Substitutions in a minibinder against a Bacteroidales beta helix protein

The target was a right-handed beta helix domain-containing protein from Bacteroidales, possibly a single domain of it. The site lay mainly along its N-terminal strands and the loops beside them.

Target sequence: MLLINSKDAFWNTEHVTVYDSELIGEYLGWHSHNLRLVNCKISSTQPLCYAHDFVMENCVMADDADLCFEYSSINATIKSLVHSVKNSRSGSIMAESYGEIILDENIKAPGNCELRLWDNTTCFNQ

Starting binder, 64 residues: NEDDVNIRIELDDDEFIELTMRGGVIDVTITSGSSSVEMIFTPRTDEQLLEFLDKLREIFAAVV

Backbone model:
């Protein structure tokens, strides 16, 4: 199994797909385009911010993955608790549960990202 | 087909790096068992190619 351990991994990348790996390190995937994570575990504070057309499929967010997805367009299925989601720009997230959902004045067009739980149609909006 | 480049480097048991080039598109895959990272890029300039190579180097350095 691949273990990817780096600060600022996949910054400004295009068309990267990661399968069945563990990703460790702060600020994962910032400013990425078409980053796709499939069956991965993410251990990163402030992961996947400023991401464009980001996709997660059946991933696990570790306990230290907080303030996730800020300013990102995202389509994600997550098999775990998401500790916190902050100011997601657009798209849809489905997760086991959410610890904290943060929306503040920094997001200019709120309400364009659906945050759902498994077995629910719609739970929250950002 | 005949313009395609495919390079495979065996590292360890079930571990390899594969690089393909088709029509100006570069596809690099690092595989370990069922785990993989695939990077696809179409450089338009020499600067873009160098940036891609730097990102590739960073990914290789991050793989444990």

All structures and effects on binding described here came from computation rather than experiment.

At the start, the binder's fourth strand paired with the target, the backbones of S36, E38 and I40 hydrogen bonding to target Y19, T17 and H15. The binder's helix lay against the target loop around F10, and its C-terminal end paired with target L3 and N5. Each step modified the best design so far, called the template.

Step 1. Given A62R and V63I, the variant was expected to fall far short of the template in binding. Binder A62 had shared a backbone hydrogen bond with target N5, while V63 only grazed target L2, L3 and I4. No reliable complex emerged. Larger side chains may have crowded this end of the binder, and both were dropped.

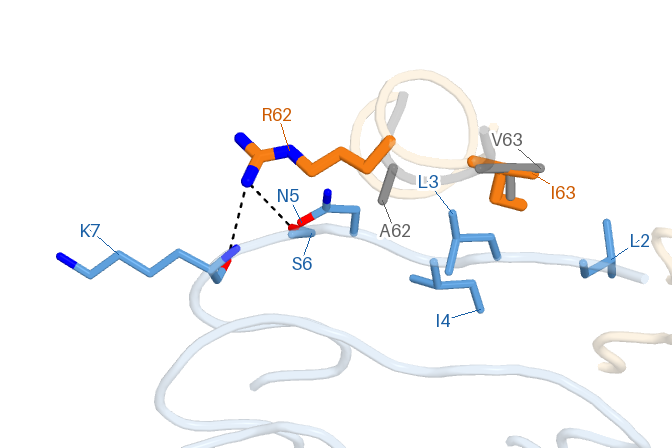
A62R and V63I near target L2 to K7, with old side chains in gray, new ones in orange and target residues in blue. Only one of the repeated predictions is pictured each time, with dashes for its possible hydrogen bonds; some don't hold up in repeat predictions, and the text doesn't count them.

Step 2. In this binder, E38D with I59A sharply reduced predicted binding, leaving no dependable pose. E38 had paired with target T17 through its backbone, which aspartate could also do. Helix residue I59 had rested on target F10, and alanine would offer that ring much less hydrophobic surface, a plausible but untested cause. The template stayed.

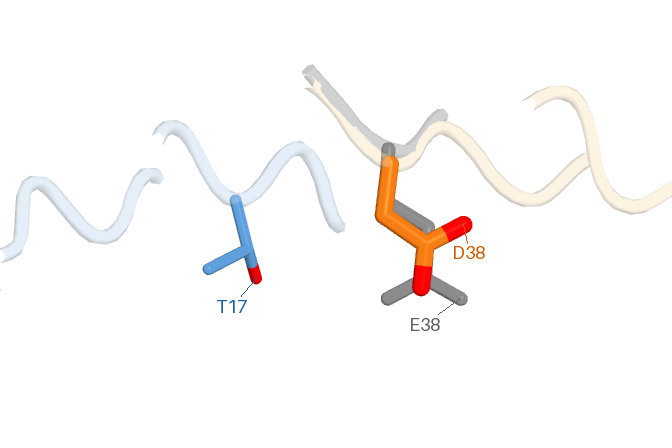
E38D beside target T17.

Step 3. The computed effect of E38Y, K55S and V63A was a large loss of binding, and they were discarded. The binder could not be placed with confidence. Serine may have been too short to replace K55 against target N12 and T13, but the ring added opposite target T17 and the trimmed tail could also have mattered.

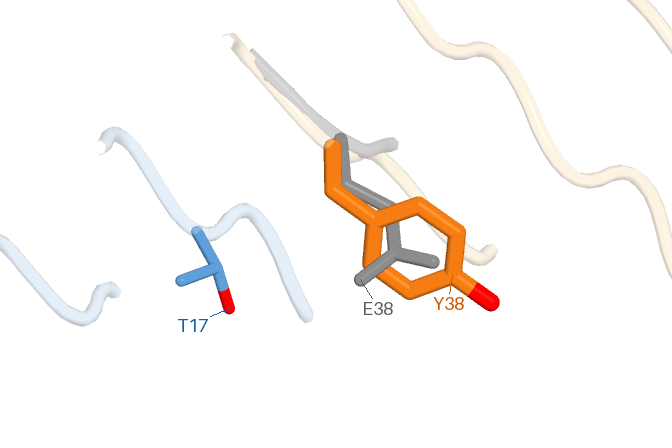
E38Y beside target T17.

Step 4. With F41L, the variant was expected to roughly equal the template. The phenylalanine, on the fourth strand, had only brushed target E14, and leucine made no lasting contact. There was apparently little to lose at this stage, and F41 was retained.

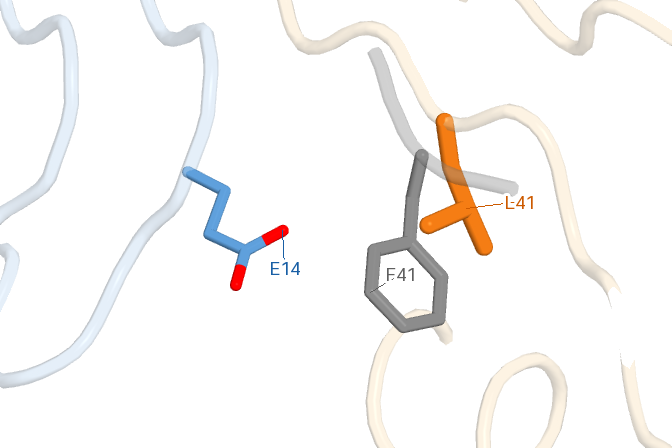
F41L near target E14.

Step 5. Together, S32L, S35H and A62M greatly weakened modelled binding and were rejected. Binder S32 had lain against target L2. S35 had nestled among target M1, L2 and D20, hydrogen bonding to the backbones of the latter two. All three replacements added bulk, which might explain why no credible pose was found.

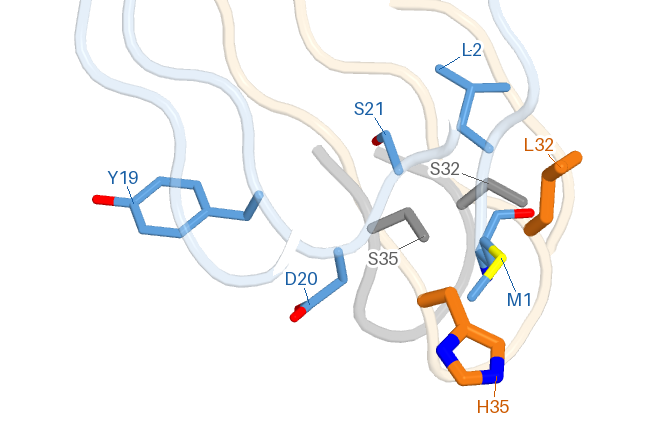
S35H and S32L with target M1, L2, Y19, D20 and S21.

Step 6. What S34R and E58I did to predicted binding was improve it. Loop residue S34 had scarcely reached the target, whereas arginine packed on target D20, where a positive charge could be welcome. On the helix, I58 just touched target S6. Binder I30 and F41 also gained packing on target L2 and E14, and K55 bonded to the target N12 backbone. The pair, whose contributions were not separated, entered the template.

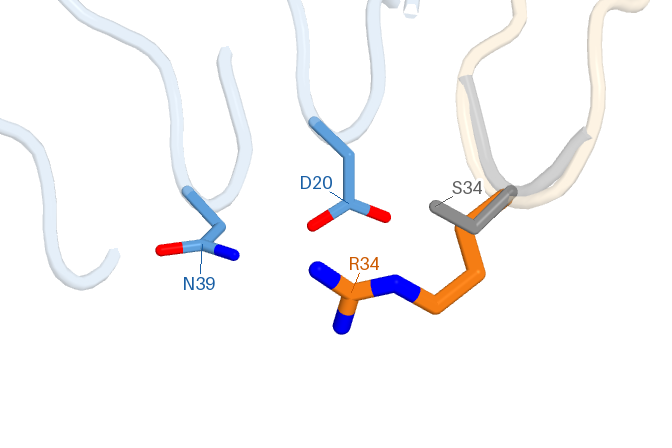
S34R with target D20 and N39.

Step 7. Given R34N, S36M and A62R, binding was expected to fall well below the template's, so none was kept. The variant had no trustworthy pose. It had given up the arginine on target D20, enlarged the residue paired with target Y19, and put a long, charged side chain where alanine had fitted against target S6.

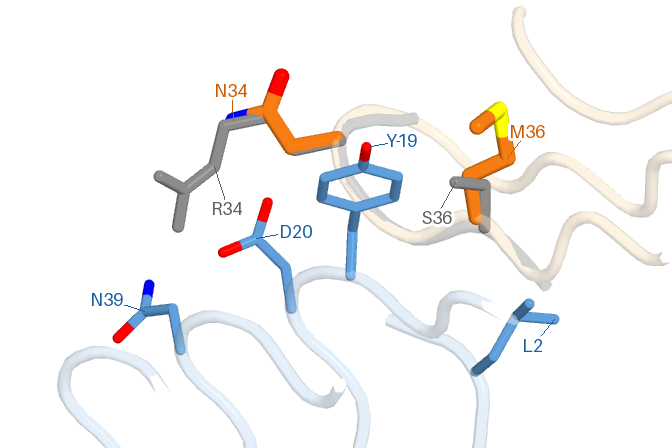
S36M and R34N with target L2, Y19, D20 and N39.

Step 8. E38L, F41Y and A62P cut predicted binding severely and were set aside. Binder E38 had paired with target T17, F41 had packed on target E14, and A62 had bonded to target N5. Proline lacks an amide hydrogen and constrains the backbone, so it may have disrupted that last pairing, although no reliable structure was available to show it.

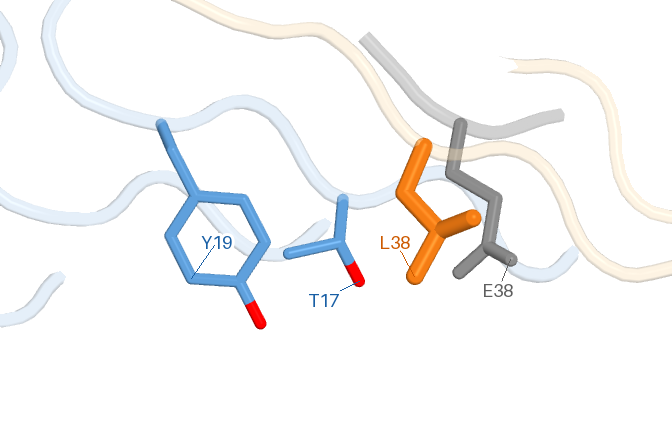
E38L near target T17 and Y19.

Step 9. The modelled effect of S36R, E51Q and K55Q was stronger binding, and all three were carried forward. R36 preserved the backbone bond to target Y19 and added packing against it. Q55 exchanged lysine's contacts with target N12 for hydrogen bonds to the backbones of target D8, F10 and W11, and packed on target F10, W11 and T13. An amide, able to both donate and accept hydrogen bonds, seemed well suited to this loop. Position 51 still made no steady contact. Elsewhere, binder R44 formed a salt bridge with target E14, and M39 and I59 gained packing on target F10 and A9, while R34 lost its packing on target D20.

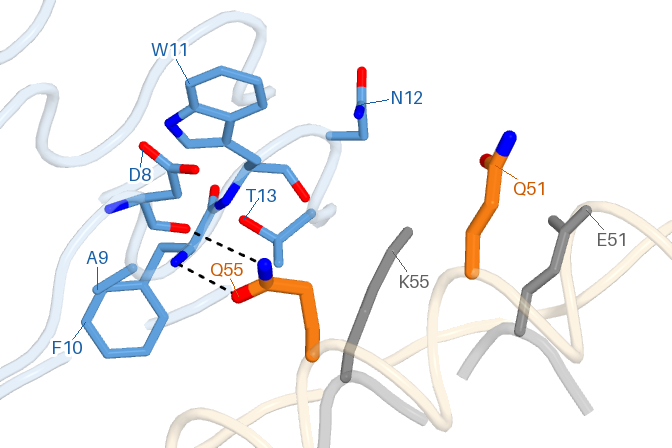
K55Q and E51Q with target D8 to T13.

Step 10. With V37G and E38Q, the variant was expected to bind far less well than the template, which remained. Binder V37 had packed on target F10 and V18, beside the E38 backbone bond to target T17. Glycine would remove that hydrophobic contact and loosen the strand, possibly explaining the uncertain pose, though the glutamine could not be excluded.

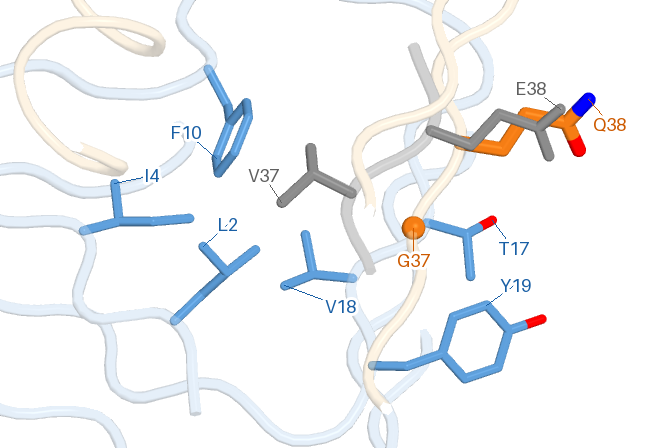
V37G and E38Q, overlaid on the template's pose, near target F10, T17, V18 and Y19.

Step 11. In this binder, R36Y, I58T and V64N reduced predicted binding and were not adopted. Y36 kept both pairing and packing with target Y19, and T58 remained peripheral. N64 held the backbone bond to target L3 but lost valine's packing on it, suggesting that a nonpolar terminal residue fitted better. Binder I59 also lost target A9, while S35 regained packing on target D20.

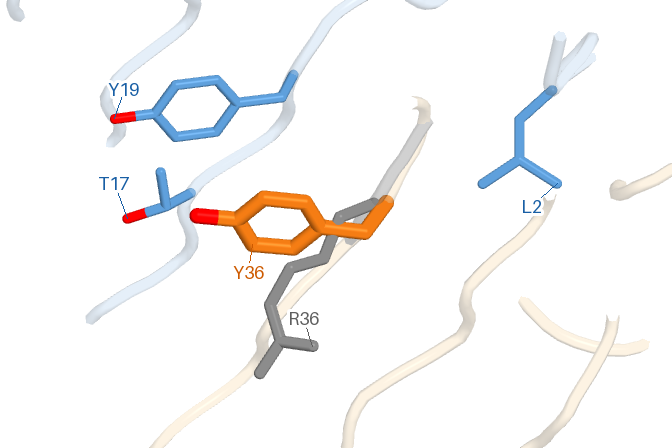
R36Y with target L2, T17 and Y19.

Step 12. What V37Y, R44N and Q55I did to computed binding was lower it drastically, and the template was unchanged. No convincing complex formed. Tyrosine may have been too large for valine's place against target F10 and V18. Asparagine could not reproduce the salt bridge to target E14, nor could isoleucine offer side-chain hydrogen bonds to the target loop.

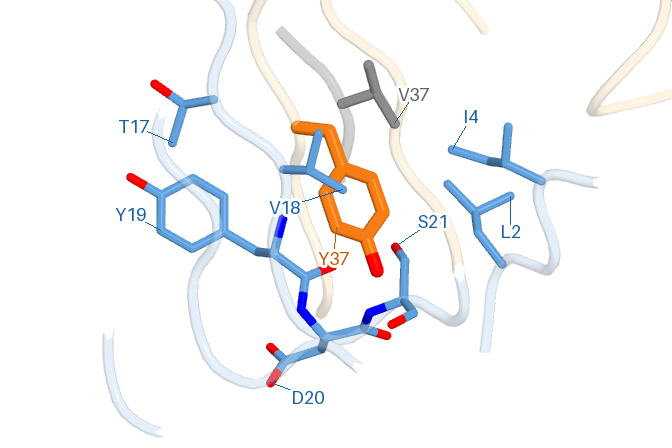
V37Y, overlaid on the template's pose, near target L2, I4 and T17 to S21.

Step 13. Given E38D alone, the variant was expected to match the template, and it was not taken up. The shorter acid kept the backbone bond to target T17, and binder V63 gained packing on target L2. This tolerance pointed toward I59A, or the combination, as the problem in step 2.

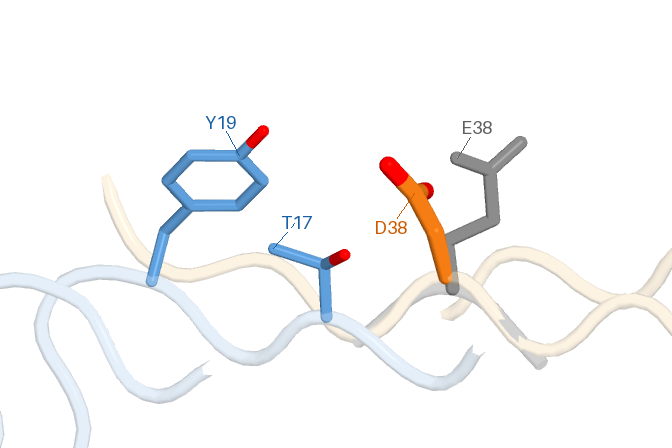
E38D with target T17 and Y19.

Step 14. S35V with V64W strongly reduced predicted binding, and both were abandoned. Valine removed the hydroxyl from a position that had bonded to the backbones of target L2 and D20, while tryptophan put a large ring where valine had met target L3. Either might have accounted for the lack of a dependable pose.

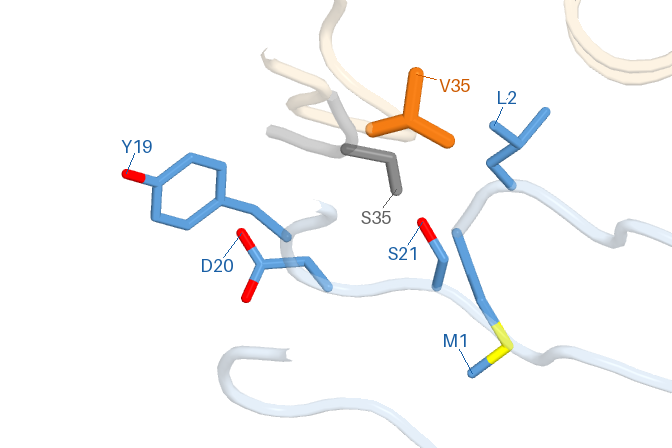
S35V with target M1, L2, Y19, D20 and S21.

Step 15. The predicted effect of F52Y was to improve binding, and it joined the template. The helix phenylalanine had made no steady target contact, but tyrosine packed on target T13 and E14 and hydrogen bonded to E14. The added hydroxyl probably gave the ring a foothold on this polar loop. Binder F41 gained packing on target T13 and V16, and T42 a backbone bond to target E14, although M39 lost target F10.

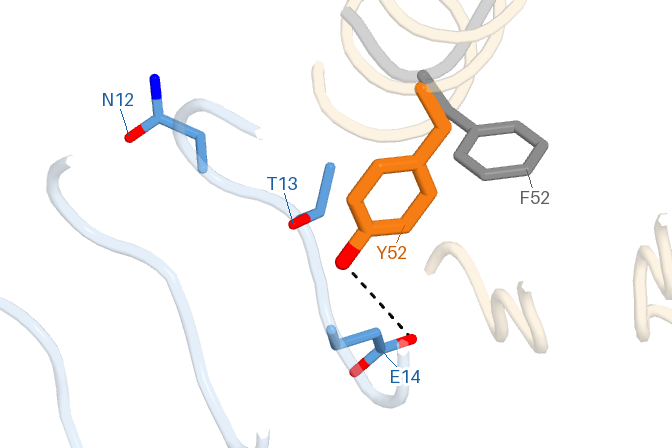
F52Y with target N12, T13 and E14.

Step 16. With E38D and L56V, binding was expected to stay about level, so the template stood. D38 still paired with target T17, and neither helix residue at position 56 steadily touched the target. Binder Y52 lost its packing on target T13 and its bond to target E14, perhaps offset by M39 returning to target F10.

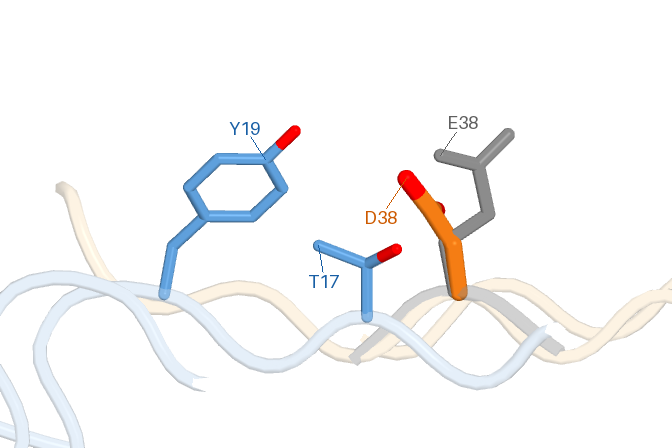
E38D near target T17 and Y19.

Step 17. In this template, E38D alone reduced modelled binding and was rejected. The backbone bond to target T17 survived, but binder Y52 no longer packed on target T13. Since that loss also occurred in step 16, the contacts did not fully explain the decline.

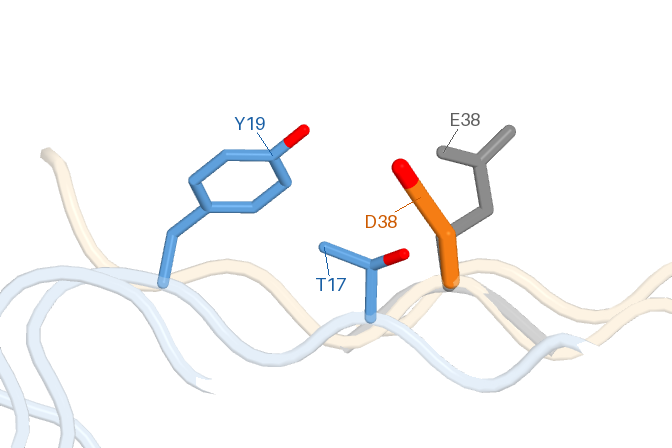
E38D alongside target T17 and Y19.

The best design came from step 15 and carried S34R, S36R, E51Q, F52Y, K55Q and E58I. It was predicted to bind far better than the starting design, with a confidently modelled interface.

Final binder: NEDDVNIRIELDDDEFIELTMRGGVIDVTITSGRSRVEMIFTPRTDEQLLQYLDQLRIIFAAVV

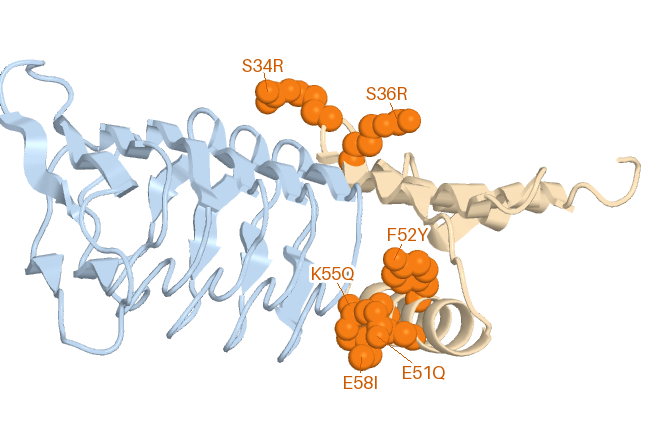
The final complex, with the target in pale blue, the binder in pale orange and side chains that differ from the start as orange spheres.

The predictions favored a binder that paired its backbone with the target, through positions 36, 38 and 40 along target Y19, T17 and H15, and through 62 and 64 along target N5 and L3. The preferred design had serine at 35 for the target backbone, a long side chain at 36 against target Y19, and small alanine at 62. Hydrophobic V37 and I59 covered target F10, while M39 and F41 met target V16, and V64 met target L3. The loop from target D8 to E14 appeared to want hydrogen-bonding partners, supplied by glutamine at 55 and tyrosine at 52, the only gain traced to a single substitution.

The predictions disfavored variants that enlarged positions 35 or 62, shrank 59, or replaced valine at 37 or 64, though each of these changes was tested only alongside others. Aspartate at 38 offered no predicted advantage over glutamate.